Client: The target is the Mesorhizobium protein Msr8512, possibly just one domain of it, and the binder is an 89-residue minibinder.

Target sequence: MTDSMLPILRQLHDADGDRARADILLRMPDAVVMTFHPVIDAACHRAGFEAGANFLAVRVSLSLAVRDGKGQPPAELAIVAEQFRIGMAEFSAGAS

Starting binder: MSKEEVKKKYGSLSEFIKYAKDVLDSDPSFKEVLRLLLVAIVFKPMIDDDDDGDEEEEKELKKLLKKILKKLFKFRDKFIEKHKKEKNN

This is the structural model for those sequences.
Amino acid sequence: MTDSMLPILRQLHDADGDRARADILLRMPDAVVMTFHPVIDAACHRAGFEAGANFLAVRVSLSLAVRDGKGQPPAELAIVAEQFRIGMAEFSAGAS
Amino acid sequence: MSKEEVKKKYGSLSEFIKYAKDVLDSDPSFKEVLRLLLVAIVFKPMIDDDDDGDEEEEKELKKLLKKILKKLFKFRDKFIEKHKKEKNN
């Protein structure tokens, strides 16, 4: 077996349309996002999917934020991340 | 960013608040507004310790955070609005 890219990154690169890209972004494991966010960001920009790049930036920021003494992320950032996740999920599902 | 990095780049809470107000009034990009949020989060615990902090600065930071969140949600709203207008494309 030759070396290959992670399947989910290949799927993002080959995605047909922003709804497919949104679905793939939502399904990405945190480990993949944190390891490969520059590649994911580039893919969003190449496709002109600014909302995807913004979603990614918020998701990366949430993962990097220092948690409090109860293990919770900063409340303001968590709220922003949830609202962007909801918007992305509605977009990927085609809700109108 | 660590507390040390934030203080090196933005100075005091008072200096950061002045800088952030200028950024928010200058038609900021999404990345600029998100950065302001991340920096503000670093400063916020210094106030929440219920210490002898500056009450005026605490009030100003809370106002700044609300303004930052409002701006971020406008970017989200623009995405939703653009999608509705383009649903036949």

What is the site like?

Consultant: It is a largely helical, hydrophobic surface that includes the target's Val58, Leu77, Val80, Phe84 and Phe91, with polar Asn54, Glu76 and Gln83 alongside. The binder meets it with helices 3 and 4. Every structure and outcome here comes from computation, with no experimental measurement behind it.

Client: How does the variant with L69V and H83S, both in helix 4, fare?

Consultant: It comes out ahead in the prediction and becomes the running best. Binder position 69 trades the target's Glu76 for Val80, a better match for a hydrocarbon side chain. The binder's Ser83 stays against target Phe91 and adds a hydrogen bond to target Asp18, while binder Lys82 gains a salt bridge to target Glu50. Either edit could be responsible.

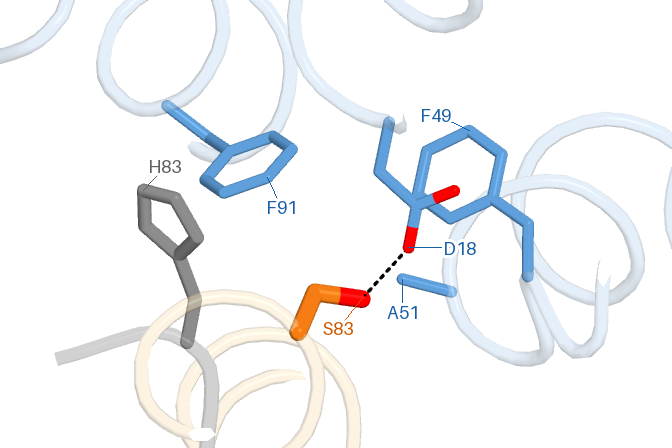
H83S near target Asp18, Phe49 and Phe91, with the old binder laid onto the new pose, the old side chain gray, the new orange and target residues blue. Each close-up shows one of several predicted models, with close polar atoms joined by dashes; the text follows the consensus of the predictions, so the two can differ.

Client: What about L37K and I41N in helix 3?

Consultant: They are predicted to be severely damaging. Both original side chains rest on target Leu77, and neither polar replacement does. The binder's Lys37 pairs with target Glu76, but its Lys44 loses that salt bridge and the binder shifts. Uncovering the target's leucine is a likely cost.

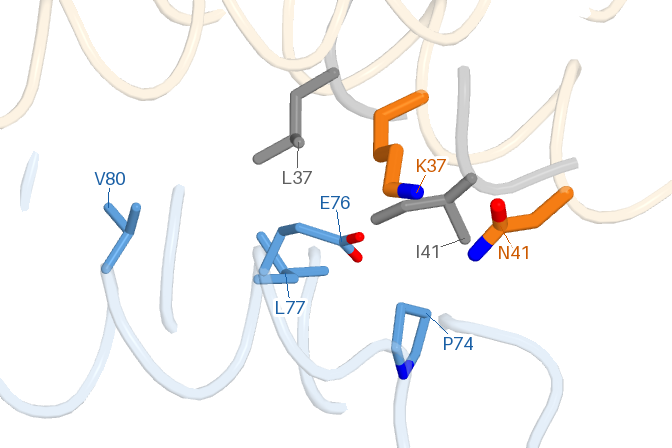
L37K and I41N beside target Pro74, Glu76 and Leu77.

Client: And F73L with K82Q, in helix 4?

Consultant: That variant comes out level in the prediction, so the running best stays. The binder's Leu73 keeps target Gln83 but lets go of target Val80, and its neutral Gln82 cannot form the salt bridge to target Glu50. Neither lost contact seems essential.

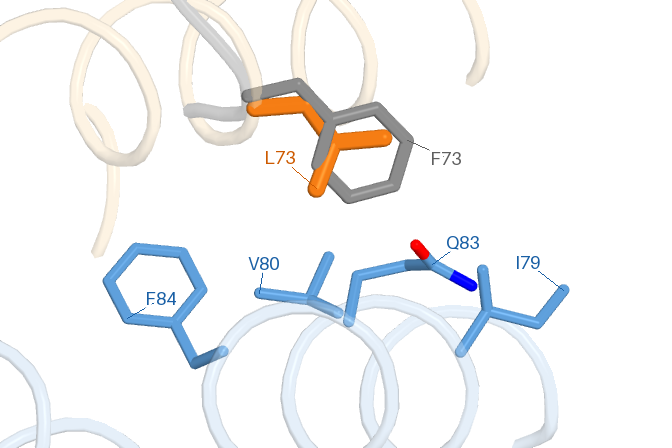
F73L with target Ile79, Val80, Gln83 and Phe84.

Client: What happens with L38F in helix 3 and K87M in the tail?

Consultant: The pair is predicted to destabilize the complex greatly. The binder's Phe38 keeps target Ser61 but leaves the target's Leu77 for Leu64 and Ala65. Methionine at binder position 87 removes a positive charge near target Arg21 and swaps the target's Asp18 for Arg19 and Phe91. The bulky ring may fit poorly, though its effect isn't isolated.

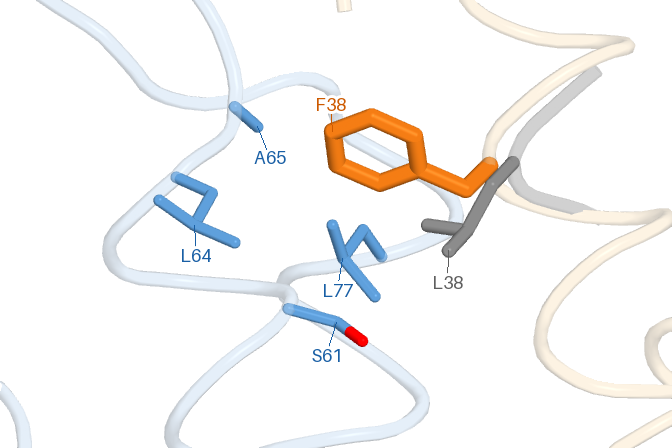
L38F among target Ser61, Leu64, Ala65 and Leu77.

Client: How about P45Q in helix 3 with F73I in helix 4?

Consultant: These are predicted to be advantageous, and both join the running best. The binder's Pro45 has no stable contact, and glutamine there only grazes the target's Val66 and Pro74. Binder Ile73 retains target Gln83 but loses target Val80, while binder Arg76 gains target Gly87. These contacts explain little; replacing a proline may help the helix form.

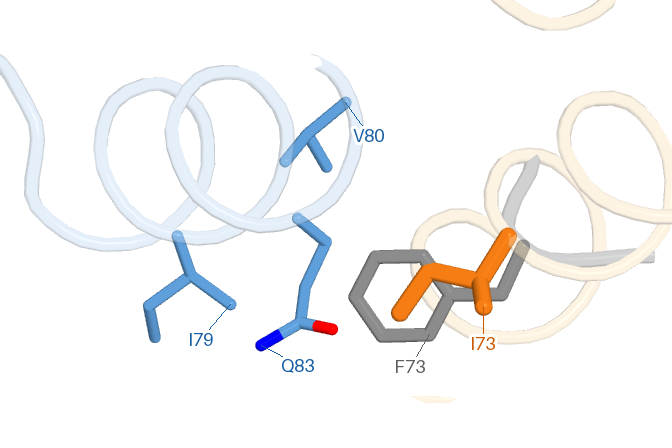
F73I next to target Ile79, Val80 and Gln83.

Client: What do R76K and I80F do in helix 4?

Consultant: They are predicted to be tolerated, without gain, and aren't kept. The binder's Lys76 still hydrogen-bonds to target Gln83, and its larger Phe80 adds the target's Ala51 and Met88. The polar links to the target's Glu50 and Asp18 disappear, perhaps cancelling the extra packing.

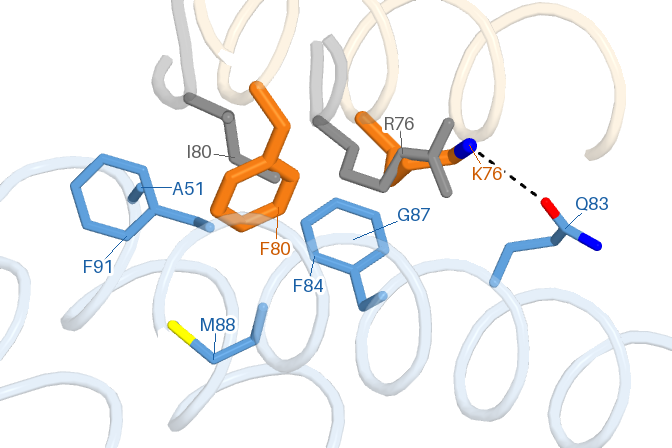
I80F and R76K near target Ala51, Gln83, Phe84, Met88 and Phe91.

Client: And R76K paired with L38K in helix 3?

Consultant: The prediction is essentially unchanged. The binder's Lys38 leaves target Leu77 and only brushes target Ser61. Its Lys76 stays on the target's Gln83 and Phe84 without arginine's backbone hydrogen bond. So losing the Leu77 contact probably doesn't, by itself, explain the L38F variant.

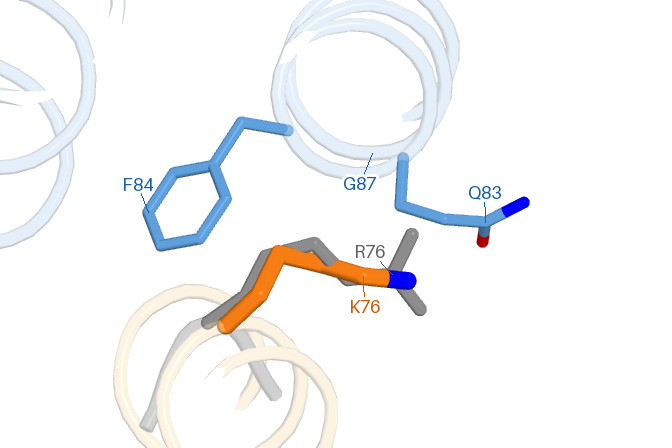
R76K against target Gln83, Phe84 and Gly87.

Client: What about F30H and L34Q, both in helix 3?

Consultant: This variant falls far behind in the prediction. In the running best, binder Phe30 lies against the target's Asn54, Val58 and Phe84, and binder Leu34 against target Ala57. With both made polar, the binder cannot be placed reliably, so lost hydrophobic packing is only an inference.

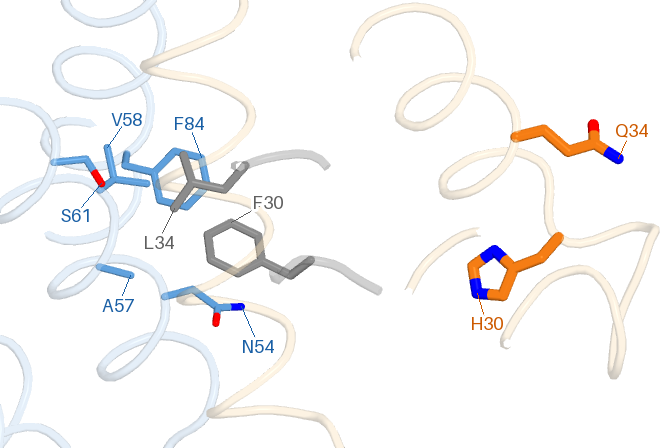
F30H and L34Q laid onto the earlier design's pose, near target Asn54, Ala57, Val58 and Phe84.

Client: How do R76W and F79N in helix 4 compare?

Consultant: They come out about even with the running best in the prediction. The binder's Trp76 gives up the hydrogen bond to target Gln83 but spreads onto the target's Ala51 and Met88. Its Asn79 hydrogen-bonds to target Asn54, where phenylalanine simply packs. This region seems to accept either kind of interaction.

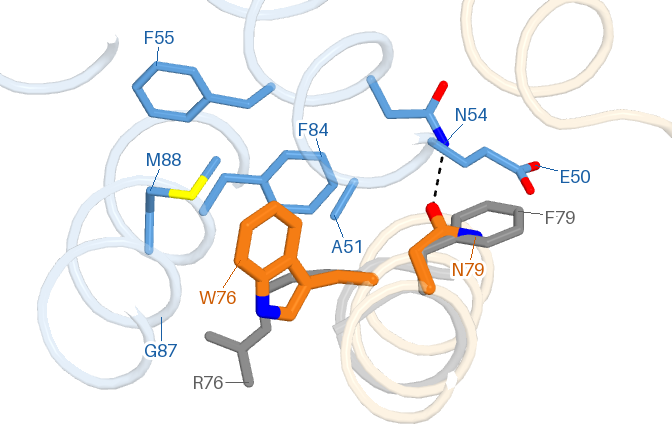
R76W and F79N with target Ala51, Asn54, Phe84 and Met88.

Client: And F30H with L72Y in helix 4?

Consultant: A large destabilization of the complex is predicted. The binder's His30 hydrogen-bonds to target Asn54 but loses the target's Val58 and Phe84. Its Tyr72 reaches both while keeping target Val80, yet apparently cannot compensate. The bigger side chain and its hydroxyl may carry a cost of their own.

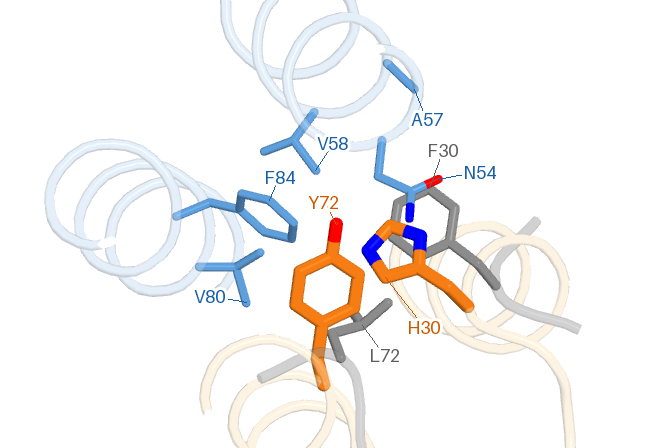
F30H and L72Y around target Asn54, Val58, Val80 and Phe84.

Client: What of F79R in helix 4 and N88Y in the tail?

Consultant: Together they are predicted to be tolerated, with no advantage. The binder's Arg79 forms a salt bridge with target Glu50 but leaves target Asn54, and binder position 88 has no lasting contact either way. Salt bridges compete with water, which may limit the benefit.

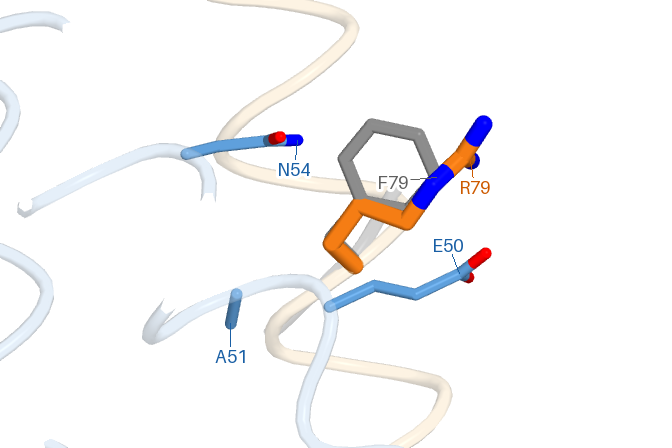
F79R beside target Glu50, Ala51 and Asn54.

Client: What about I41V in helix 3 and R76N in helix 4?

Consultant: The variant lands neither ahead nor behind in the prediction. The binder's Val41 keeps target Pro74 but no longer reaches target Leu77. Its Asn76 preserves the hydrogen bond to the backbone of target Gln83, and its Phe79 gains the target's Phe49, Met88 and Phe91, possibly offsetting the losses.

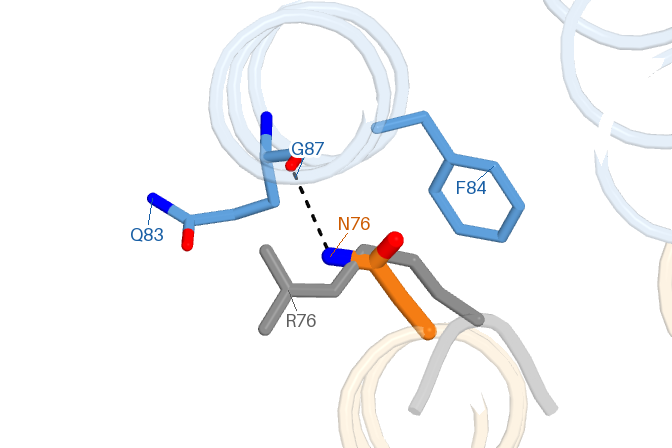
R76N near target Gln83, Phe84 and Gly87.

Client: And L34N in helix 3 with N88S in the tail?

Consultant: The predicted effect is neutral. Leucine's packing against target Ala57 gives way to faint contact from binder Asn34, and binder Ser88 merely skims target Gly17. The binder's Leu34 looks dispensable, which points toward F30H as the main problem in the variant with L34Q.

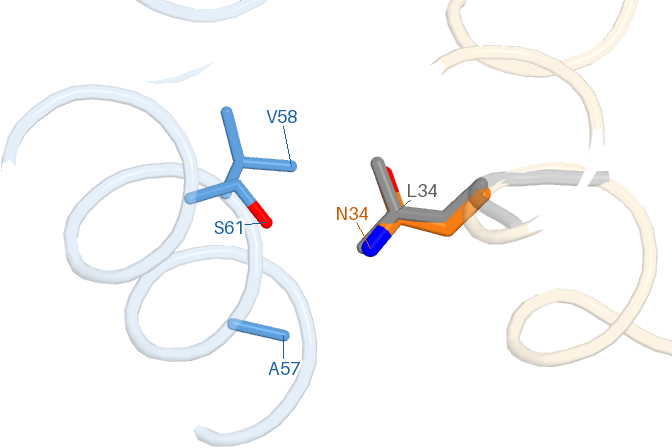
L34N facing target Ala57, Val58 and Ser61.

Client: How does F30Q in helix 3 do with S83M in helix 4?

Consultant: The combination is predicted to be highly damaging. The binder's Gln30 hydrogen-bonds to target Asn54 and still meets target Phe84, but loses target Val58. Its Met83 keeps serine's neighbours without the hydrogen bond to target Asp18, and the salt bridge to target Glu50 goes too. Both edits may contribute.

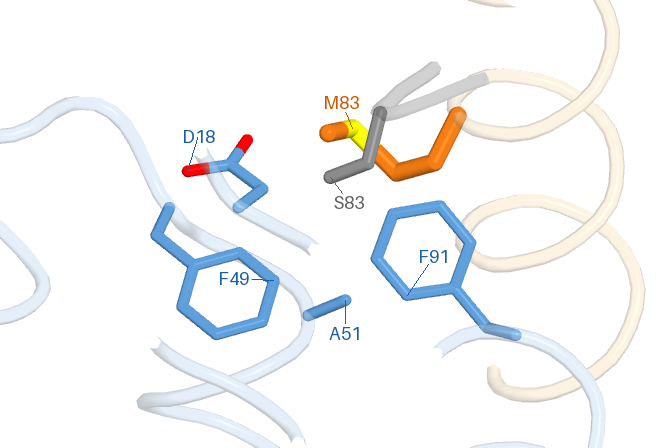
S83M among target Asp18, Phe49 and Phe91.

Client: What about L37F in helix 3 and I80A in helix 4?

Consultant: They come out behind in the prediction. The binder's Phe37 adds the target's Glu76 and Val80 to Leu77, but its small Ala80 loses the target's Gly87 and Phe91, and the binder moves. Crowding by the ring or a gap left by alanine could account for it.

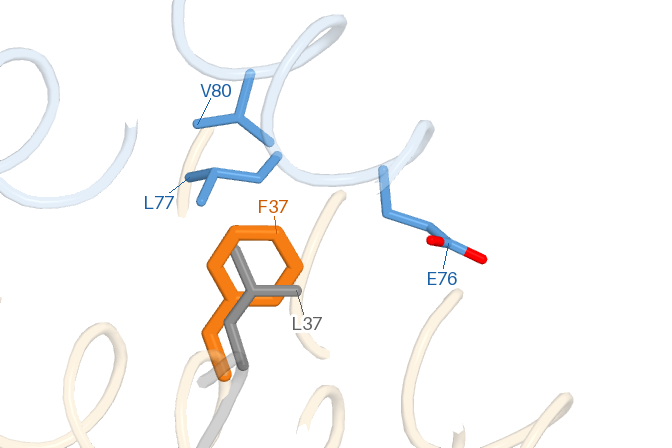
L37F against target Glu76, Leu77 and Val80.

Client: And R76Y with F79N in helix 4?

Consultant: This pair is predicted to be tolerated, leaving the running best in place. The binder's Tyr76 leaves target Gln83, gains the target's Ala51, Phe55 and Met88, and hydrogen-bonds to the backbone of target Phe84. Its Asn79 again bonds to target Asn54. As with tryptophan, broader contact brings no computed gain.

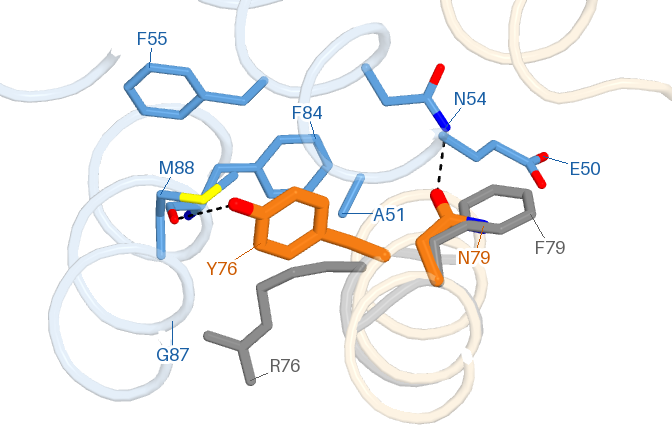
R76Y and F79N with target Ala51, Asn54, Phe55, Phe84 and Met88.

Client: What happens with L65T and L72F, also in helix 4?

Consultant: They are predicted to destabilize the complex sharply. The binder's Thr65 still touches target Glu76, and its Phe72 adds target Phe84 to target Val80, but the binder settles differently. Both variants with a ring at binder position 72 fare badly, suggesting limited room, although each carries another edit.

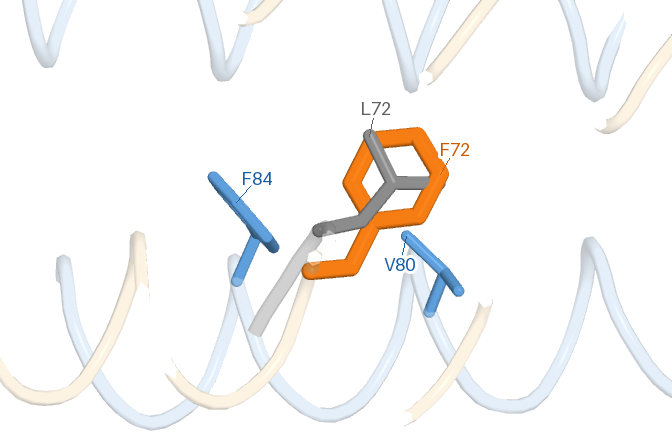
L72F beside target Val80 and Phe84.

Client: How about F30Q in helix 3 with F79Y in helix 4?

Consultant: That variant finishes behind in the prediction. The binder's Tyr79 keeps phenylalanine's partners, whereas its Gln30 bonds to target Asn54 and loses the target's Val58 and Phe84. Since binder position 79 accepts quite different residues elsewhere, F30Q is the likelier cause.

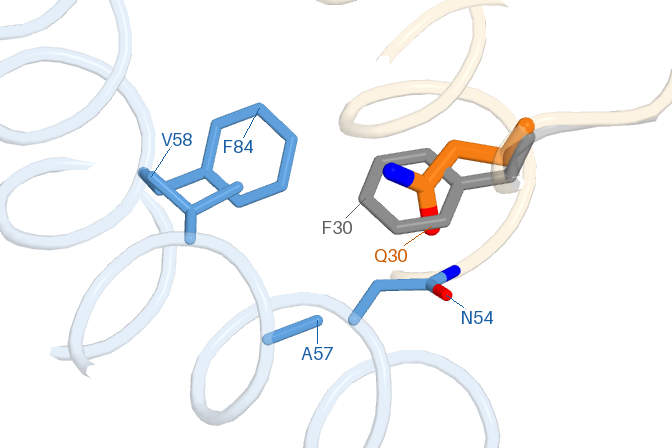
F30Q near target Asn54, Val58 and Phe84.

Client: And I41F in helix 3 with K84F in helix 4?

Consultant: The prediction puts them far behind. The binder's Phe41 keeps the target's Pro74 and Leu77 and adds Glu76, while the new ring at binder position 84 keeps target Phe91 and adds target Ala95. Elsewhere, helix 4 loses some packing and its salt bridge to target Glu50. The added bulk may disturb the fit.

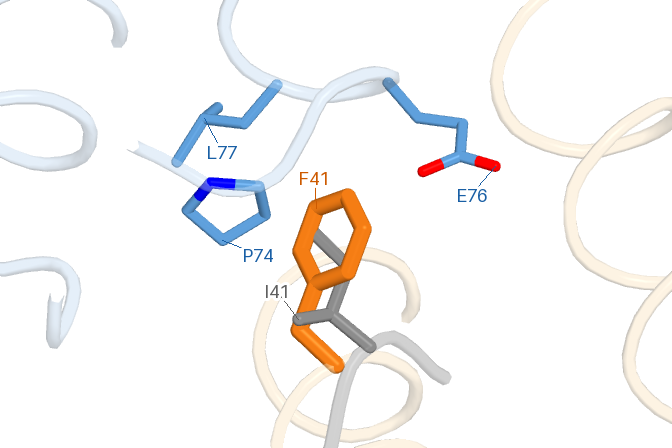
I41F next to target Pro74, Glu76 and Leu77.

Client: Which design is best overall?

Consultant: The one carrying P45Q, L69V, F73I and H83S. It comes out far ahead of the start in the prediction, with a confidently modelled interface.

Final binder: MSKEEVKKKYGSLSEFIKYAKDVLDSDPSFKEVLRLLLVAIVFKQMIDDDDDGDEEEEKELKKLLKKIVKKLIKFRDKFIEKSKKEKNN

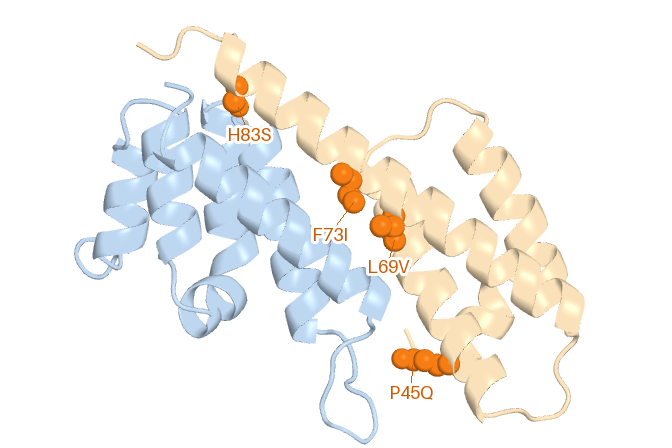
The whole final complex, target pale blue and binder pale orange, with side chains that differ from the start as orange spheres.

Client: So what does this target want from a binder?

Consultant: The predictions most consistently favor binder Phe30 against the target's Val58 and Phe84; polar replacements fall behind even when they hydrogen-bond to target Asn54. They also favor medium-sized aliphatic side chains: the binder's Leu37 and Ile41 around the target's Leu77 and Pro74, and its Val69 and Leu72 on target Val80. The favored design also puts binder Ile80 on target Phe91, uses a small, hydrogen-bonding Ser83 beside target Asp18, and carries Gln45 and Ile73.

Binder positions 34, 76 and 79 appear permissive. The predictions argue against making binder positions 37 and 41 both polar, and against aromatic rings at 37, 38, 41 or 72, even when they add contacts. Because the edits come in pairs, each of these single-position preferences remains an inference.